User: What chemical problem does a nanobody face at this site on the heme NO-binding domain-containing protein from Campylobacterales?

Reply: It must fit helices and loops where acidic side chains mingle with lysine and hydrophobic residues, covering nonpolar surface without stranding charges. Every structure and outcome here is computed, so each verdict on binding is a prediction from a modelled interface, not a measurement.

User: These are the sequences, numbered sequentially rather than by an antibody scheme.

Target: MRGVIFTELFELIEDKFGFEMLDDIIVAAALPNDGAYAATGSYPFPELLSIVQQLHLHTQLPIETLLEVFGEYLFSRLLAHHPQFGDTDQLLDFLENVETYIHIEVKKLYPDAELPQFKIVSKDAQRFTFYYVCSKQLHHLAKGLITGASKHFHEPVEIAMTPQEDKSVLFVVTLA

Starting nanobody: EVQLVESGGGLVQAGGSLRLSCVASGIITDPGFQAWYRQPPGNERDWVATILEDYTDYADSVKGRFTVSRDNAKNTLYLQMNSLEPEDTATYYCWDAKRRIWGQGTLVTVSS

Each mutant is built on and compared with the parent, the best design so far. What does F33V do in CDR1?

Reply: The binder's Phe33 touches target Lys16, Phe17, Leu61 and Val69, and shares a backbone hydrogen bond with Lys16. Computed binding goes up, making this mutant the parent. Val33 keeps that bond and the Lys16 and Phe17 contacts. It touches less, so perhaps the ring was crowded.

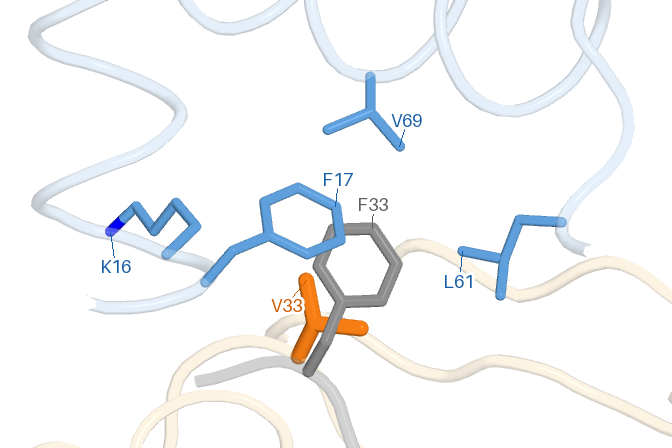
F33V beside target Lys16, Phe17, Leu61 and Val69, with the old side chain gray, the new orange and target residues blue. In every panel, a dashed line is a polar contact in that particular model; the discussion ignores those that don't recur across predictions.

User: What about V33R with Y55F?

Reply: Val33 meets target Lys16 and Phe17, while CDR2's Tyr55 lies against Thr65, Glu68 and Val69, hydrogen-bonding to Glu68. The mutant underperforms badly in silico, with no reliable pose. Arginine may suit this partly nonpolar spot poorly, but the lost hydroxyl could also matter.

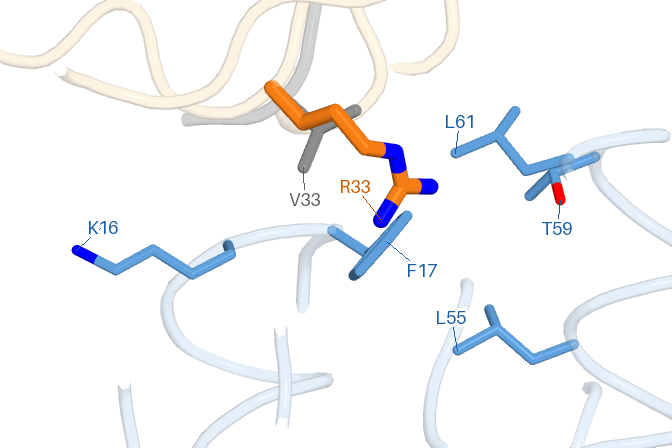
V33R overlaid on the parent's pose, near target Lys16, Phe17, Leu55, Thr59 and Leu61.

User: And E53D with D57N, both in CDR2?

Reply: Glu53 forms a salt bridge with target Lys16, and Asp57 hydrogen-bonds to Thr65. The pair is predicted to boost binding greatly and is carried forward. Asp53 keeps the bridge, while Asn57 bonds to the Gln60 backbone and touches Pro62.

The binder's Asp30 now also pairs with target Lys16, Thr50 bonds to the Thr59 backbone, and Leu52 reaches Phe17. Framework Tyr37 and Arg45 lose their hydrogen bonds. The binder seems to settle differently, though neither substitution can be credited alone.

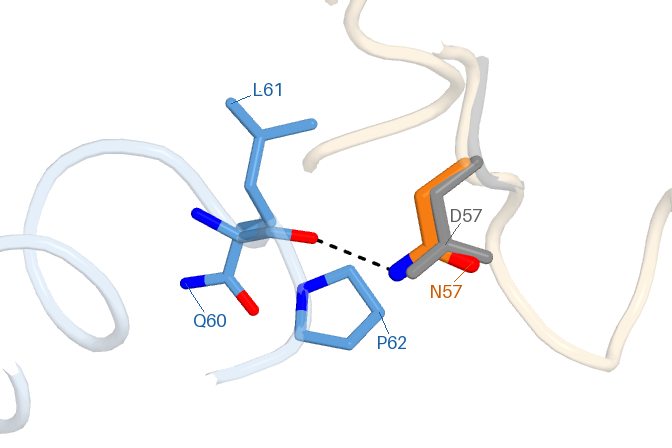
D57N near target Gln60, Leu61 and Pro62, with the old binder overlaid on the new pose.

User: How do P31L, G32D and Q34M fare in CDR1?

Reply: Gly32 grazes target Lys16, while Pro31 and Gln34 make no lasting contact. Computed binding goes down. Asp32 touches Lys16, but the binder's Asp30 and Val33 lose their polar links to it. A reshaped loop is one possible cause.

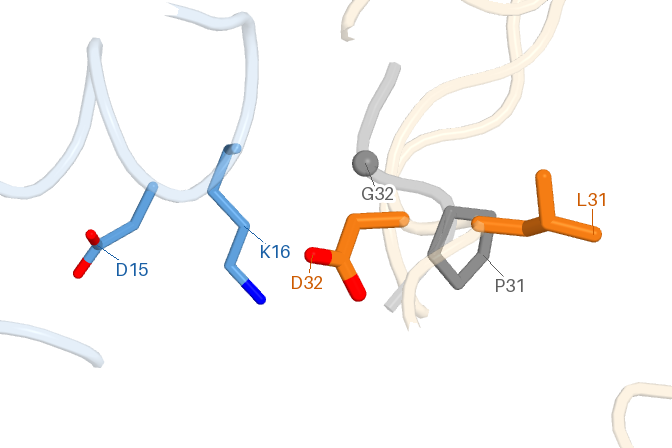
G32D and P31L near target Asp15 and Lys16.

User: What happens with K98Y in CDR3?

Reply: Lys98 rests against target Asp15, Phe17 and Gly18, hydrogen-bonding to the backbones of Asp15 and Phe17. The substitution is predicted to be deleterious. Tyrosine keeps all three neighbours but neither bond, suggesting that packing alone is insufficient here.

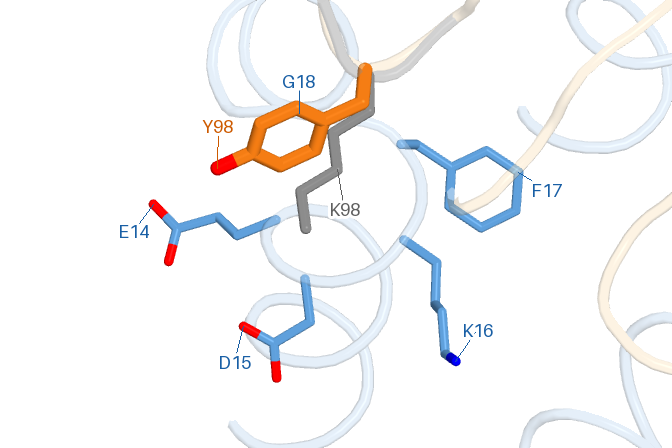
K98Y beside target Glu14, Asp15, Lys16, Phe17 and Gly18.

User: Suppose G32S, Y55L and A97T come together.

Reply: Gly32 brushes target Lys16, Tyr55 covers Thr65, Glu68 and Val69, and CDR3's Ala97 just reaches Phe17 and Met21. Computed binding goes down sharply. Ser32 and Thr97 remain marginal, and Leu55 touches only Thr65. The binder's Leu52 also loses Lys16 and Phe17, and Asp30 its salt bridge, so CDR2 may sit less snugly.

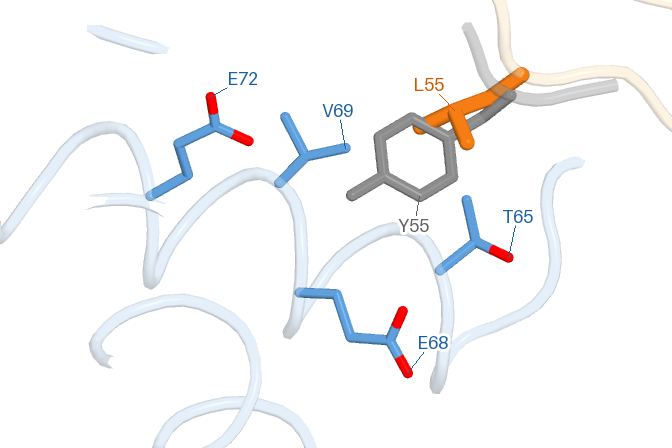
Y55L near target Thr65, Glu68, Val69 and Glu72.

User: What of T50S, D53N and A97S?

Reply: CDR2's Thr50 bonds to the target's Thr59 backbone and touches Leu61, Asp53 pairs with Lys16, and Ala97 skims Phe17 and Met21. These substitutions are predicted to diminish binding severely, and the pose becomes uncertain. Losing a methyl group and a charge could both contribute.

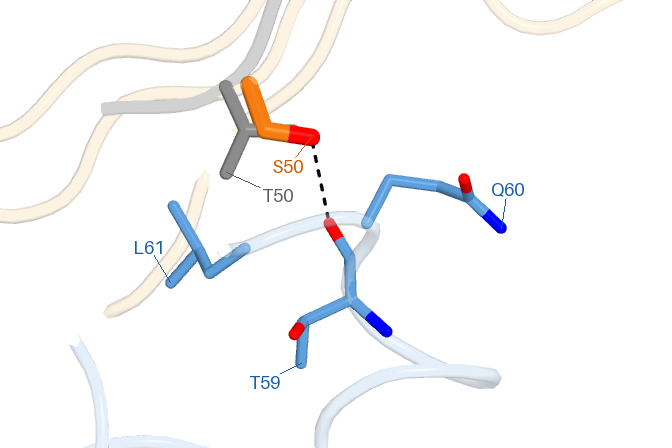
T50S near target Thr59, Gln60 and Leu61.

User: And W95V in CDR3?

Reply: Trp95 leans on target Met21. The mutant underperforms in silico. Valine makes no stable contact, and the binder's Lys98 loses its backbone bond to target Phe17, so the large ring may help support CDR3.

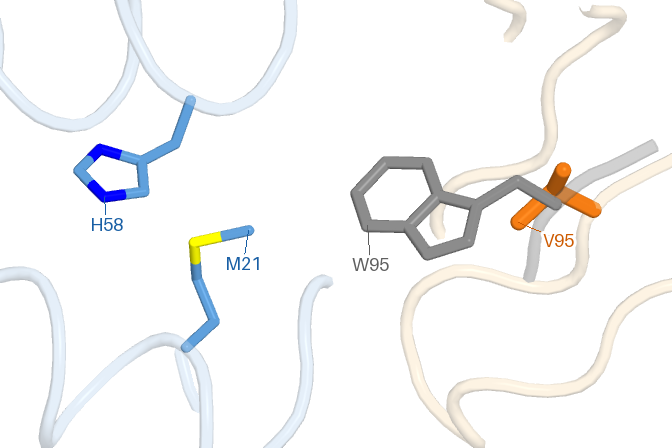
W95V near target Met21 and His58.

User: What does L52N do?

Reply: Leu52 nestles among target Lys16, Phe17, Leu61 and Val69. Computed binding goes down steeply, and no dependable pose emerges. Asparagine is similar in size but polar, so this patch probably needs a hydrophobic partner.

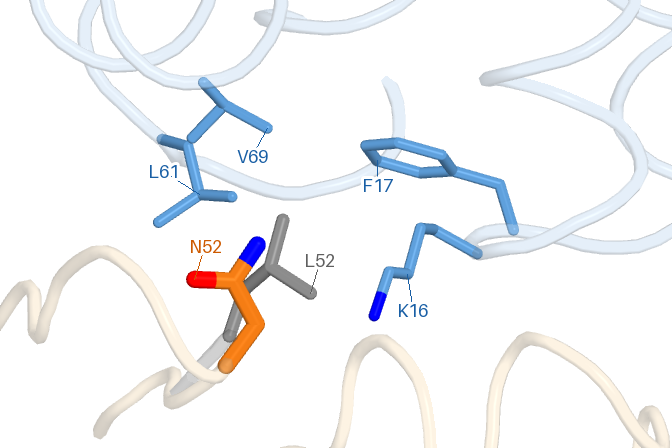
L52N overlaid on the parent's pose, among target Lys16, Phe17, Leu61 and Val69.

User: How about D30S, G32D and A97I?

Reply: Asp30 pairs with target Lys16, which Gly32 grazes, and Ala97 lightly touches Phe17 and Met21. The combination is predicted to be neutral, so the parent stays. Ser30 and Asp32 make no lasting contact, Ile97 adds only a faint touch on Thr59, and Val33 loses its backbone bond. The contacts do not explain why this is tolerated.

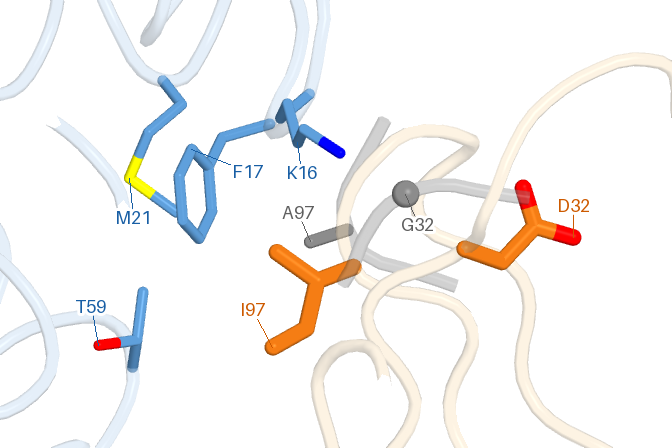
A97I and G32D near target Lys16, Phe17, Met21 and Thr59.

User: What follows from D30Q, D54I and R100L?

Reply: All three old residues form salt bridges: Asp30 with target Lys16, CDR2's Asp54 with Lys151, and CDR3's Arg100 with Glu20 and Asp24. The mutant underperforms by a wide margin in silico. All these bridges vanish, and of the new residues only Leu100 touches the target, at Glu20. Their combined loss is the likely cost.

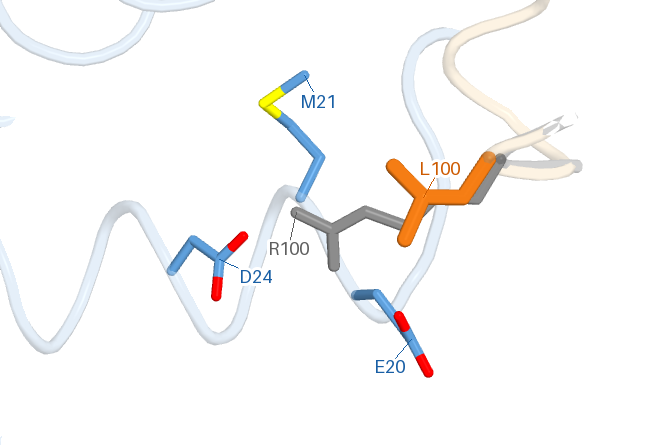
R100L near target Glu20, Met21 and Asp24.

User: And Y55T by itself?

Reply: Tyr55 spans target Thr65, Glu68 and Val69. The substitution is predicted to diminish binding. Threonine reaches only Thr65, and the binder's Asp54 loses target Lys151. The position seems to need a longer side chain.

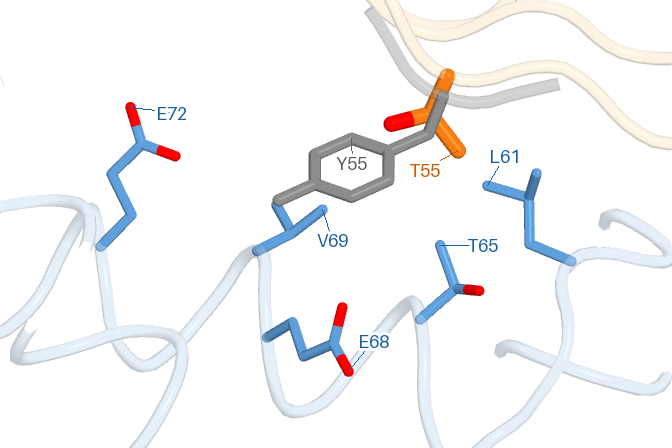
Y55T near target Leu61, Thr65, Glu68, Val69 and Glu72.

User: What about G32D, N57F and A97S?

Reply: Asn57 bonds to the target's Gln60 backbone and touches Pro62, while Gly32 and Ala97 make only glancing contacts. The set is predicted to be strongly deleterious, with no trustworthy pose. Phenylalanine's side chain cannot make that bond, a plausible cause, though not an isolated one.

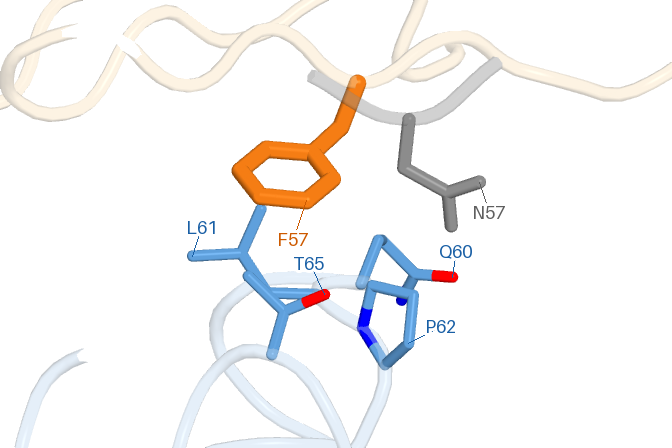
N57F near target Gln60, Leu61, Pro62 and Thr65.

User: How do Y55R, T56I and A97E fare?

Reply: Tyr55 covers target Thr65, Glu68 and Val69, its neighbour Thr56 has no steady partner, and Ala97 brushes Phe17 and Met21. The mutant outperforms the parent in silico and replaces it. Arg55 still touches Thr65 and Val69, and forms salt bridges with Glu68 and Glu72. Glu97 sits more fully against Phe17 and Met21, while Ile56 makes no lasting contact.

These gains may outweigh the lost links from binder Asp54 to Lys151 and Trp95 to Met21, but each substitution's share is unknown.

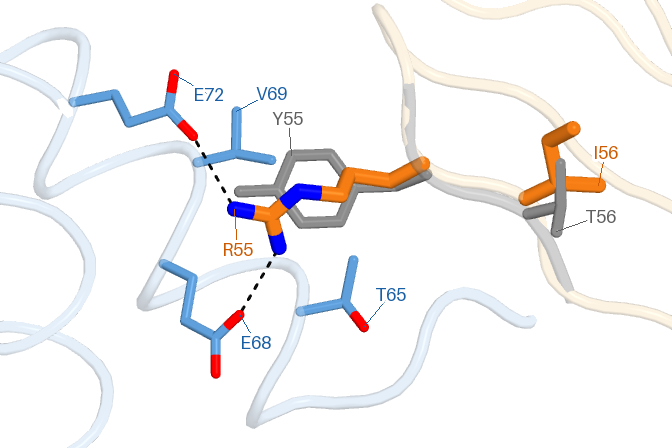
Y55R and T56I near target Thr65, Glu68, Val69 and Glu72.

User: What happens with T50G, L52F and R55Y?

Reply: Thr50 engages target Thr59 and Leu61, Leu52 occupies the patch around Phe17, and Arg55 pairs with Glu68 and Glu72. Computed binding goes down heavily. Gly50 loses contact, Tyr55 forms no salt bridges, and binder residues 30, 33 and 53 lose their polar links to Lys16. Phe52 keeps leucine's neighbours, but its bulk may displace the loops.

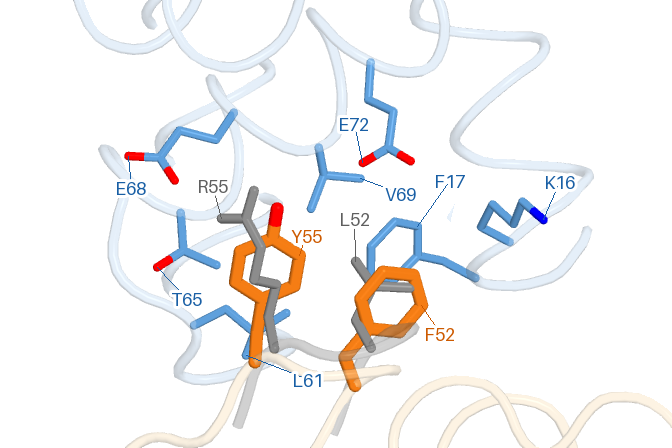
L52F and R55Y among target Lys16, Phe17, Leu61, Thr65, Glu68, Val69 and Glu72.

User: And L52K, R55M and N57E?

Reply: Leu52 meets the target's hydrophobic patch, Arg55 its two glutamates, and Asn57 the Gln60 backbone. The trio is predicted to diminish binding drastically, leaving the pose unresolved. It plausibly buries a charge while removing salt bridges and a hydrogen-bond donor.

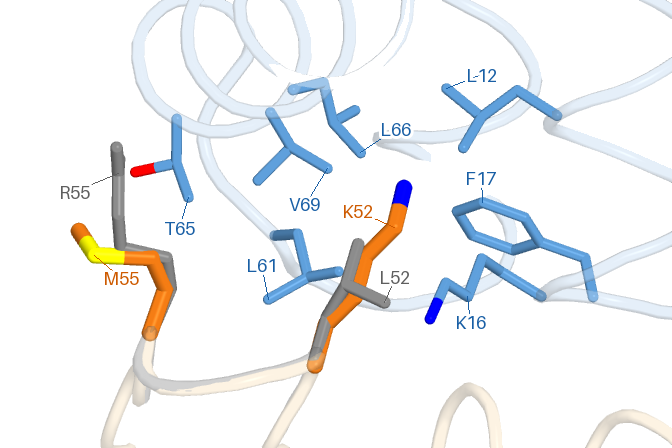
R55M and L52K overlaid on the parent's pose, near target Leu12, Lys16, Phe17, Leu61, Thr65, Leu66 and Val69.

User: Which design is best overall?

Reply: The one carrying F33V, E53D, D57N, Y55R, T56I and A97E. It far outperforms the start in silico, and its interface is predicted with confidence.

Final nanobody: EVQLVESGGGLVQAGGSLRLSCVASGIITDPGVQAWYRQPPGNERDWVATILDDRINYADSVKGRFTVSRDNAKNTLYLQMNSLEPEDTATYYCWDEKRRIWGQGTLVTVSS

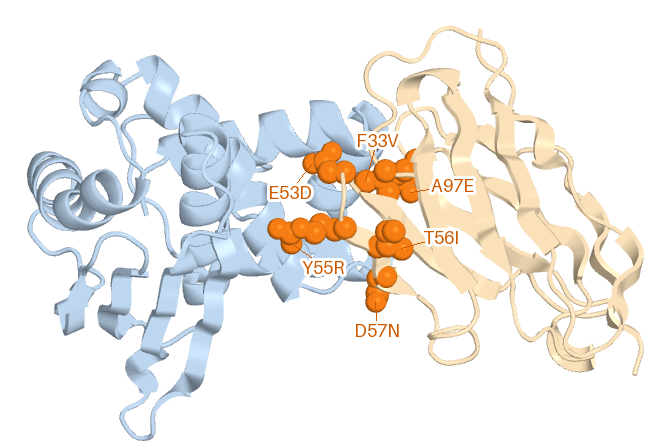
The final complex, target pale blue and binder pale orange, with side chains that differ from the start as orange spheres.

User: What does this target want from a binder?

Reply: The predictions favor a hydrophobic centre ringed by matched polar groups. Single substitutions support leucine at binder position 52, against target Phe17, Leu61 and Val69, with a compact valine nearby at 33. They also favor Lys98, bonding to the target backbone at Asp15 and Phe17, a bulky Trp95, and a long side chain at 55.

Evidence from combined substitutions is less certain. It favors binder Arg55 facing target Glu68 and Glu72, Arg100 facing Glu20 and Asp24, and Asp53 facing Lys16, with Thr50 and Asn57 bonding to the backbone at Thr59 and Gln60. The binder's Asp30 appears more negotiable.

The predictions argue against a polar residue at 52, a short one at 55, an aromatic ring at 33 or 98, and removing several salt bridges at once.